Designing a minibinder against a bacterial DNA repair methyltransferase

An arginine near the start of a helix marks this site on bacterial methylated-DNA--protein-cysteine methyltransferase, offering both a positive charge and a long side chain to pack against. Because the structures and outcomes here are model predictions, experiments might tell a different story.

Target sequence: MERMLFIETPVGKLGITASDEAVTRIFFGREYRNRRRPRNAPEACTPETGGPLLLQAAAELAEYFAGTRREFTLPLAPAGTPFQQAVWEALRMIPYGETRTYGQIAAQIGRPTACRAVGMANNRNPIAIVVPCHRVVGSTGALVGYAGGLGVKTHLLNLEKAHED

Starting binder, 84 residues: QKLSPEEFAELLEELRKEAGGGKLTPEDVLYIAADYLKDYVDDPEEFEREMRKFMKEVGASDEEIEKQVASEEFRQTAKSILSQ

Backbone model:
């Protein structure tokens, strides 16, 4: 059974969903407001009713925004196609404070001719921040296509740069 | 979940530049169209039918279409999309 917790962050409200075993989504408030609730959307919890995994996720995100956490220890189960899974796994290999281009990710997953599809999969990332889709940029450094908005993407990149050592 | 139409257009244009311009590759077509179609179809036969239609609209040949829908990547993509 999935549960959902909302937390307040420097970039606004984030929603976190998890089963008993894994985090399945992390999303920005604008994404929640802009779509109809799914037919089987989880009920929103309080911190007291969310269970240990949602509380762990909230704590790790708070540490991330404070600049003291660079890597997450959360079990993840994002739903997606095999192609999307390959892209999201490649994103997780991008070190804190670094960026990659869409073409670099396409080459990394063995699909150098699927750069546009990589960009779409990056945009469809269900687990923001923890799967670091914000670390993918255009070859000129252009920031486009972020579900939380480009202000959030810029904030996350600046936060990481400031704390990379 | 969804970018505004303007944000989406900006993403597509940047991705076009990143790819060096030109026609969508067969892999791009598969994965982009599948993401679009998952909102419209409920079963594998409908999914394949709509994918063929989409591929014709974007200029794929009959040979390219048959190769695509016979591929393991298409099968796995369809299975993942329709499994909820």
């Amino acid at each position: 059974m999935e549960r959902m917790l909302f937390i307040e962050t420097p970039v606004g409200k984030l929603g976190i969903t998890a089963s008993d075993e894994a985090v399945t989504r992390i999303f920005f408030g604008r994404e929640y407001r802009n779509r109809r609730r799914p037919r089987n959307a989880p009920e929103a919890c309080t911190p007291e009713t969310g269970g240990p995994l949602l509380l762990q996720a909230a704590a790790e995100l708070a540490e991330y925004f404070a600049g003291t956490r660079r890597e997450f220890t959360l079990p993840l189960a994002p739903a997606g196609t095999p192609f999307q899974q390959a892209v999201w796994e490649a994103l997780r290999m991008i070190p804190y404070g670094e960026t990659r281009t869409y073409g670099q990710i396409a080459a990394q997953i063995g699909r150098p001719t699927a750069c546009r599809a990589v960009g779409m999969a990056n945009n469809r990332n269900p687990i923001a921040i923890v799967v670091p889709c914000h670390r993918v940029v255009g070859s000129t450094g252009a920031l486009v296509g972020y579900a939380g908005g480009l202000g959030v993407k810029t904030h996350l990149l600046n936060l990481e740069k400031a704390h990379e050592d | 979940q969804k970018l505004s139409p303007e944000e989406f257009a900006e993403l597509l244009e940047e991705l076009r530049k990143e790819a060096g311009g030109g026609k969508l590759t067969p892999e791009d077509v598969l994965y982009i169209a599948a993401d679009y179609l998952k909102d419209y179809v409920d079963d594998p036969e409908e999914f394949e039918r709509e994918m063929r239609k989409f591929m014709k609209e974007v200029g794929a040949s009959d040979e390219e279409i048959e190769k695509q829908v016979a591929s393991e990547e298409f099968r796995q993509t369809a299975k993942s999309i329709l499994s909820q």

That arginine, R116, shares its helix with A117, M120, N123 and R124. Nearby lie a target loop carrying R111 and T113, and a patch running from G80 to Q84. Every edit below was made in the binder and compared with the running best, initially the starting design.

Step 1. The edits were A to G at position 33, which had no steady target contact, and S to W at position 80 in helix 5, which touched target P82. Predicted binding was stronger, and this became the running best. W80 spread across target G80, T81 and P82, while binder E27 and Y31 gained contacts with target R111. The broad ring probably helped, though the edits were not separated.

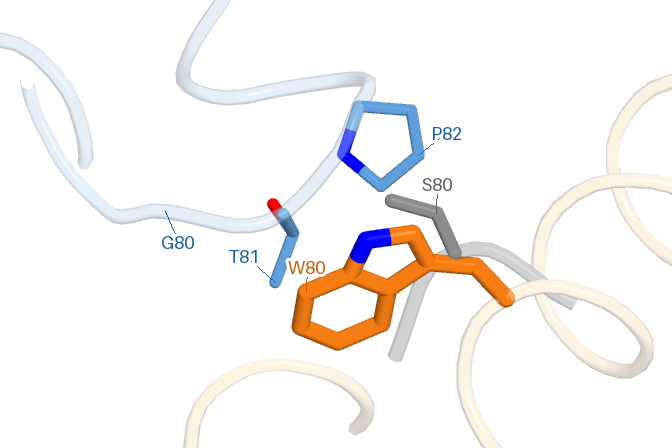
S to W at position 80 beside target G80, T81 and P82, with the old side chain gray, the new one orange and the target blue. Throughout, dashed lines are the polar contacts of just the one model drawn; the description keeps to bonds found in a majority of the models.

Step 2. E to Q at position 18 altered a helix 1 residue that hydrogen-bonded to target T101, G103 and S139. Predicted binding was essentially unchanged, and the running best stayed. Q18 only grazed target Y102, so those bonds apparently contributed little overall.

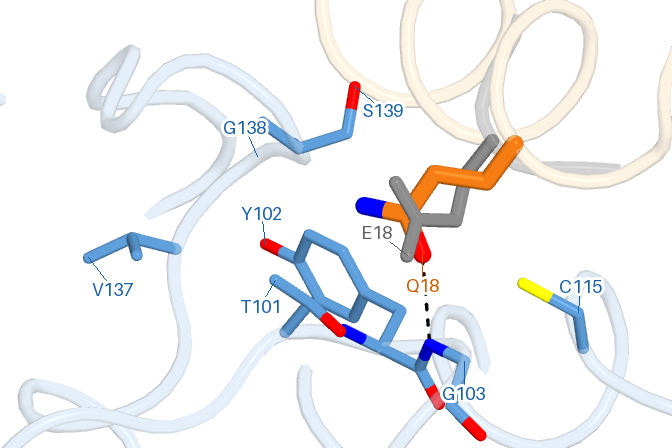
E to Q at position 18, with target T101, Y102, G103 and S139.

Step 3. This step combined F to N at position 8, D to Q at 28, I to F at 32 and W to N at 80. On the target, F8 had touched M120, D28 had paired with R116, I32 had met A117 and M120, and W80 had covered G80 to P82. Predicted binding was far weaker, with no reliable placement of the binder. Losing a charge and two aromatic contacts together may explain it.

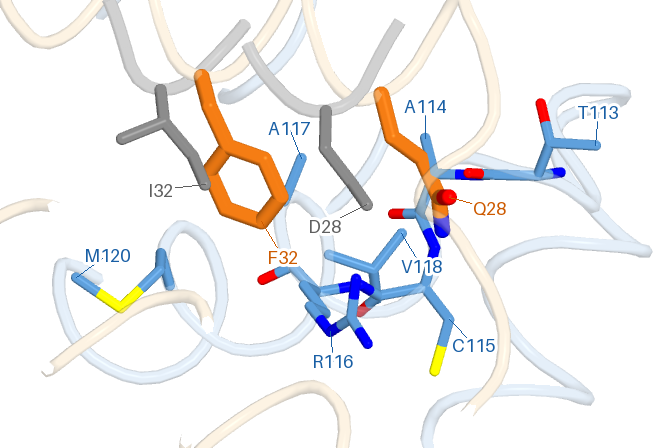
D to Q at position 28 and I to F at 32, overlaid on the earlier pose near target R116, A117 and M120.

Step 4. The edits were Q to V at position 1, E to Y at 14, L to I at 24 and D to S at 35. Q1 had only brushed the target, E14 lay against its G138 and V144, L24 against R116, and D35 bonded to Q84 and R124. The result was much weaker predicted binding. The binder shifted, and none of the new residues made a firm contact. Losing the salt bridge to R124 was one plausible cause.

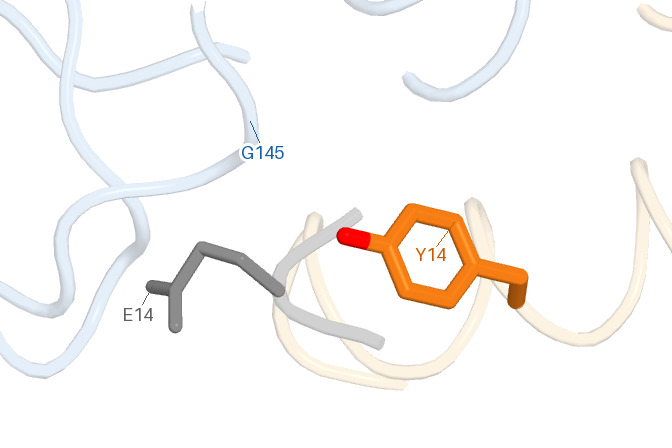
E to Y at position 14 near target G145, with the old binder overlaid on the new pose.

Step 5. D to E at position 28 lengthened the helix 2 acid that paired with target R116 and hydrogen-bonded to the backbone of R116 and A117. Predicted binding strengthened, giving a new running best. E28 kept the salt bridge, added packing against A117, and now bonded to the backbone of C115 and R116. The extra reach probably seated the carboxylate better at the helix's start, where free backbone NH groups welcome negative charge.

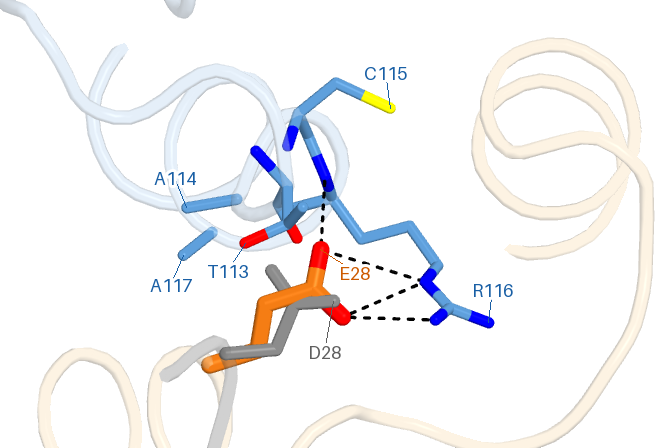
D to E at position 28, with target A114, C115, R116 and A117.

Step 6. I to M at position 32 changed the helix 2 residue resting on target A117 and M120. Predicted binding weakened, so the edit was dropped. M32 touched the same residues, leaving the loss unexplained by contacts.

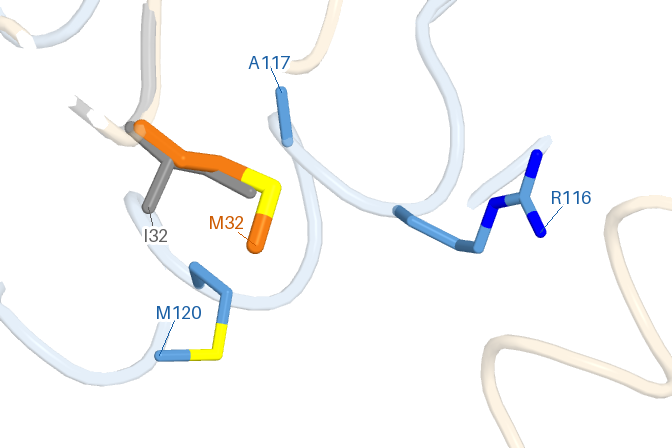
I to M at position 32, with target R116, A117 and M120.

Step 7. E to Y at position 18 replaced the acid that bonded to target G103 and S139. Predicted binding came out weaker, and the running best stood. The binder shifted, Y18 settled on target M120, and binder L3 left target N123, G145 and Y146. The new packing apparently did not repay those losses.

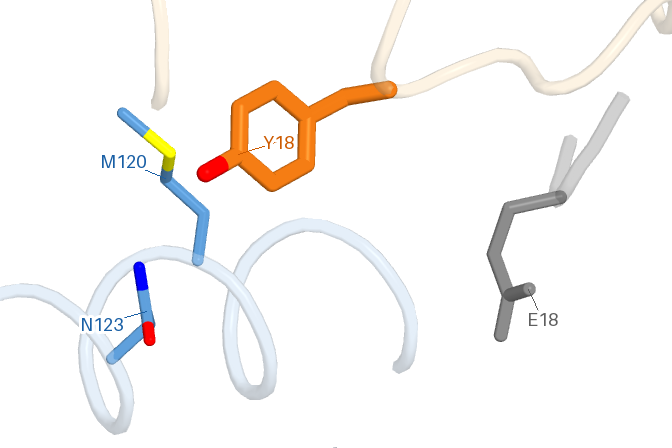
E to Y at position 18 near target M120 and N123, with the old binder overlaid on the new pose.

Step 8. E to Y at position 18 came with Y to L at 36, E to D at 73 and R to K at 75. E18 bonded to target G103 and S139, E73 paired with target R111, and Y36 and R75 had no steady contact. This combination had stronger predicted binding and became the running best. In a shifted pose, Y18 lay on target M120 and hydrogen-bonded to R124, which L36 grazed, while D73 kept the R111 salt bridge. Since Y18 alone had lost ground, its companions evidently mattered, perhaps because the smaller L36 made room.

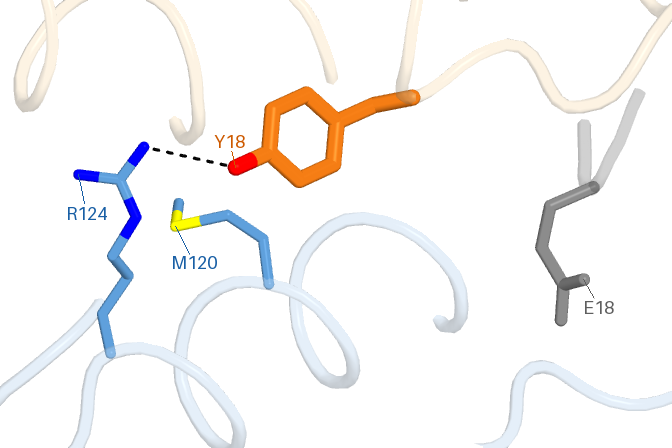
E to Y at position 18 near target M120 and R124, with the old binder overlaid on the new pose.

Step 9. The edits were E to Q at position 14, K to Q at 23, E to Y at 28 and W to H at 80. E14 now paired with target R124, K23's backbone and E28 engaged target R116, and W80 covered G80 to P82. Predicted binding became far weaker, and no dependable pose emerged. Removing acids that faced arginines was a likely contributor, as was the smaller ring at 80.

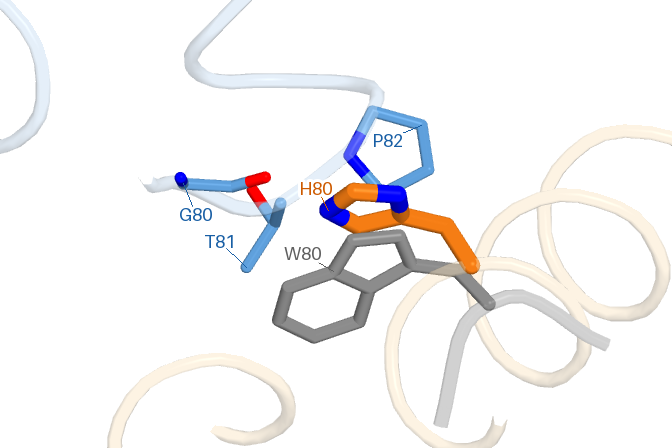
W to H at position 80, overlaid on the earlier pose beside target G80, T81 and P82.

Step 10. This step made I to F at position 32, D to E at 35, D to E at 73 and Q to E at 76. On the target, I32 touched A117 and M120, D35 met Q84, M120 and R124, D73 paired with R111, and Q76 touched P82. Predicted binding was much weaker. Most contacts survived, although E35 lost its packing and E28 stopped packing against R116. Crowding by larger side chains was possible, but the contacts hardly explained so large a drop.

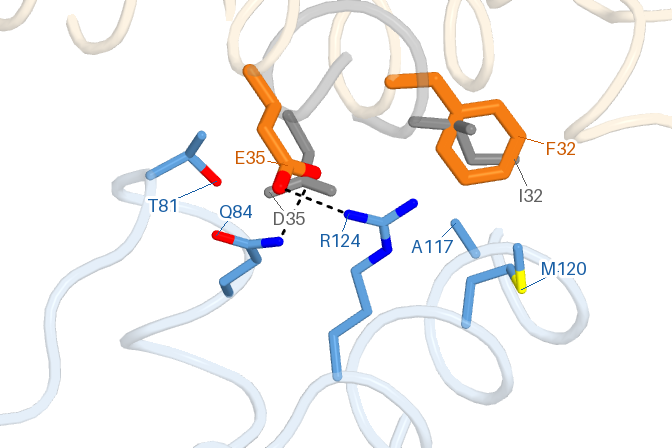
D to E at position 35 and I to F at 32, with target Q84, A117, M120 and R124.

Step 11. E to L at position 14 and W to F at 80 replaced the partners of target R124 and of G80 to P82. Far weaker predicted binding followed. L14 made no steady contact, and F80 kept the packing but lacked tryptophan's hydrogen bond to the target G80 backbone. Either the missing salt bridge or the smaller ring could have been responsible.

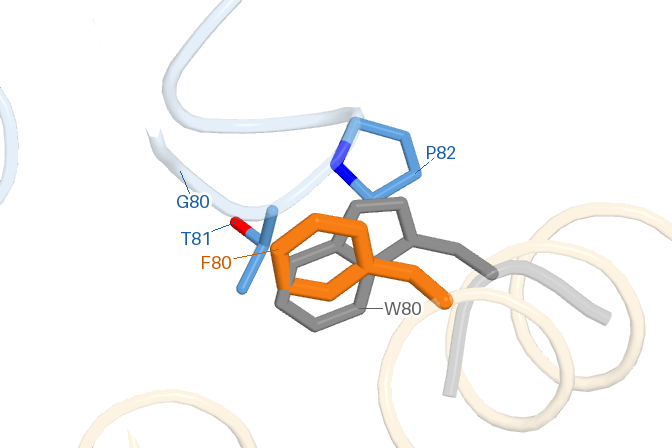
W to F at position 80, with target G80, T81 and P82.

Step 12. I to M at position 32, which touched target A117 and M120, was paired with I to V at 81, which had no steady contact. Predicted binding stayed about level, so neither edit was kept. M32 held the same partners, and Y18 gained contacts with target G119 and N123, without evident net benefit.

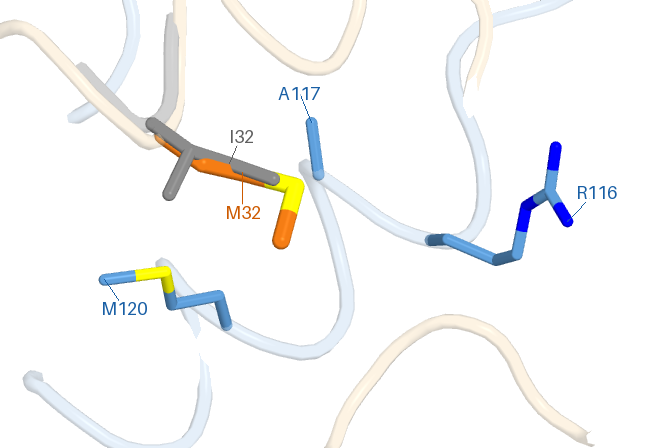
I to M at position 32, with target R116, A117 and M120.

Step 13. W to Y at position 80 changed only the ring that covered target G80 to P82 and hydrogen-bonded to the G80 backbone. Predicted binding was weaker, and W80 remained. Y80 preserved both kinds of contact, though binder Q76 left target P82 and D35 stopped packing on Q84. Tryptophan's larger surface therefore seemed more important than its hydrogen bond.

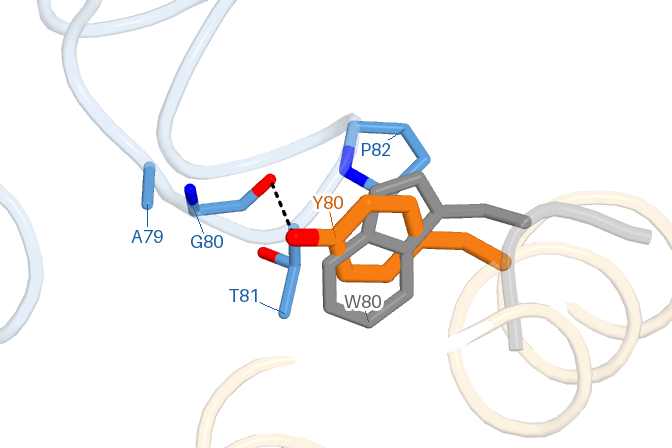
W to Y at position 80, with target A79, G80, T81 and P82.

Step 14. The edits were A to R at position 19, E to S at 27, D to P at 35 and L to E at 36. A19's backbone bonded to target R116, E27 to T113, and D35 to Q84 and R124, which L36 grazed. Predicted binding ended up far weaker. E36 paired with R124, but the binder shifted, S27 lost contact and Y18 left target M120. Proline may have distorted helix 2, although it was not tested alone.

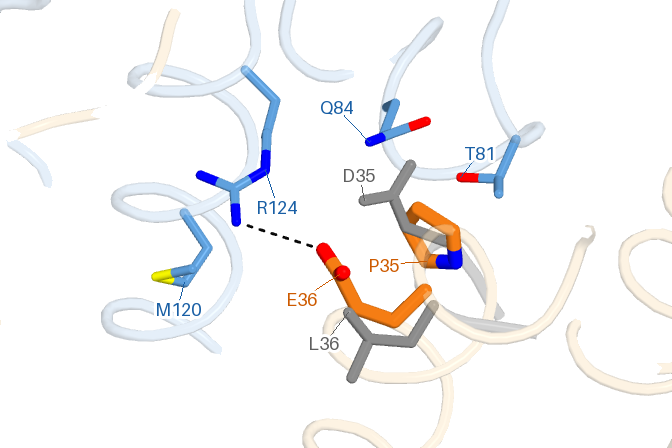
D to P at position 35 and L to E at 36, with target T81, Q84, M120 and R124.

Step 15. This step combined E to Y at position 14, Y to D at 18, T to Q at 25 and W to T at 80. E14 and Y18 engaged target R124, Y18 also touched M120, T25 brushed R116, and W80 covered G80 to P82. Predicted binding was much weaker, and the binder could not be placed with confidence. Losing both rings and a salt bridge probably removed too much interface.

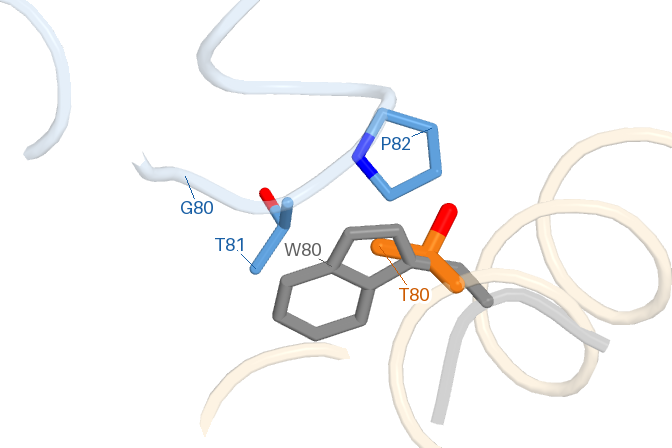
W to T at position 80, overlaid on the earlier pose beside target G80, T81 and P82.

Step 16. The edits were Q to S at position 1, I to M at 32, R to Y at 49 and M to Q at 51. Only I32 had steady target contacts, with A117 and M120. Predicted binding grew stronger, making this the running best. M32 kept those partners, Y18 gained target G119 and N123, and W80 lost its hydrogen bond. Similar changes around M32 and Y18 had brought no gain in step 12, so the distant edits may have helped indirectly.

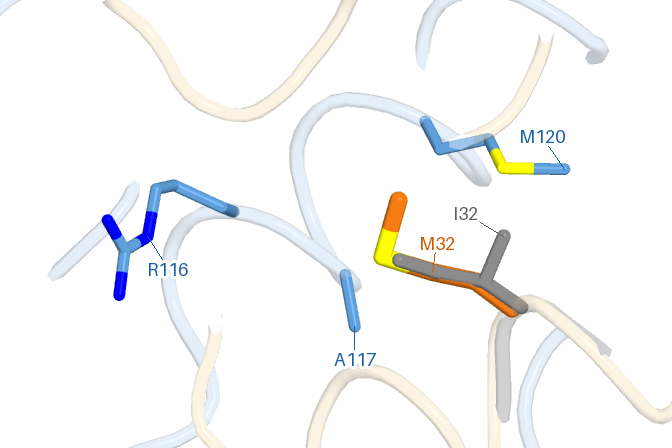
I to M at position 32, with target R116, A117 and M120.

Step 17. Y to W at position 18 and E to Q at 28 replaced a ring lying on target G119, M120 and N123 and the acid paired with target R116. Predicted binding turned far weaker. W18 kept the packing but lost the hydrogen bond to N123, while Q28 lost R116 and bonded to the T113 backbone instead. The missing charge was a likely cause, though neither edit was isolated.

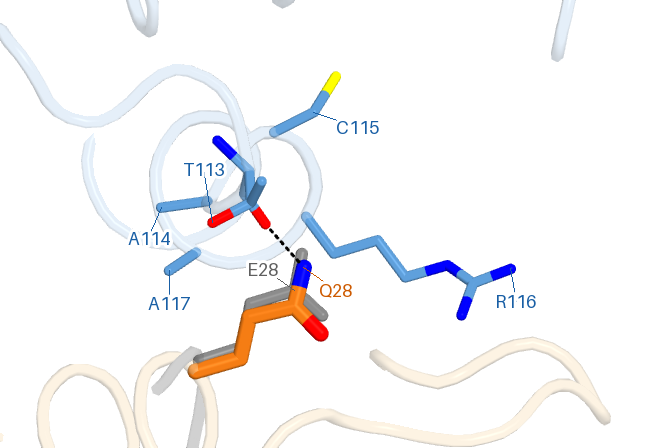
E to Q at position 28, with target T113, A114, R116 and A117.

The best design overall came from step 16 and carried the edits of steps 1, 5, 8 and 16. Its predicted binding was far stronger than the starting design's, with a confidently modelled interface.

Final binder: SKLSPEEFAELLEELRKYAGGGKLTPEEVLYMGADLLKDYVDDPEEFEYEQRKFMKEVGASDEEIEKQVASEDFKQTAKWILSQ

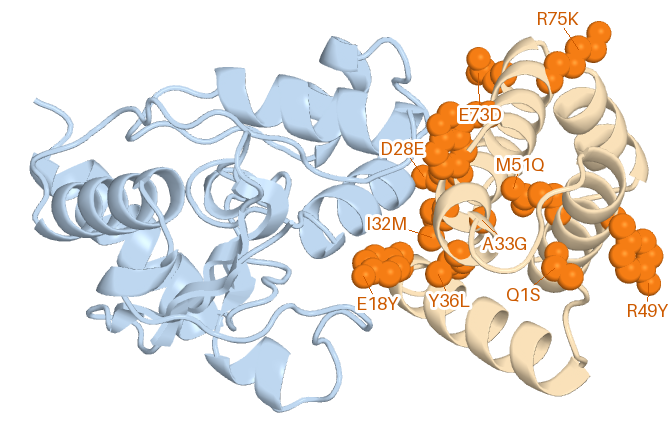
The final complex, with the target pale blue, the binder pale orange and side chains that differ from the start as orange spheres.

For this target, the predictions favored acids facing the arginines: binder E28 at R116, E14 and D35 at R124, and D73 at R111. Of these, only the preference for E over D at 28 was isolated. They also favored a broad ring at binder position 80 over target G80 to P82, where W beat Y.

Between those anchors, the favored design set nonpolar surface against the target: Y31 on F83 and A117, M32 on A117 and M120, L36 on M120, and Y18 along G119, M120 and N123. Y18 and M32 appeared in improved designs only alongside other edits, so neither should be copied in isolation.

The predictions argued against removing the acids at 14, 28 or 35, shrinking W80, placing F at 32, or putting proline in helix 2. Most of those warnings came from combined edits, so the blame on any one remains uncertain.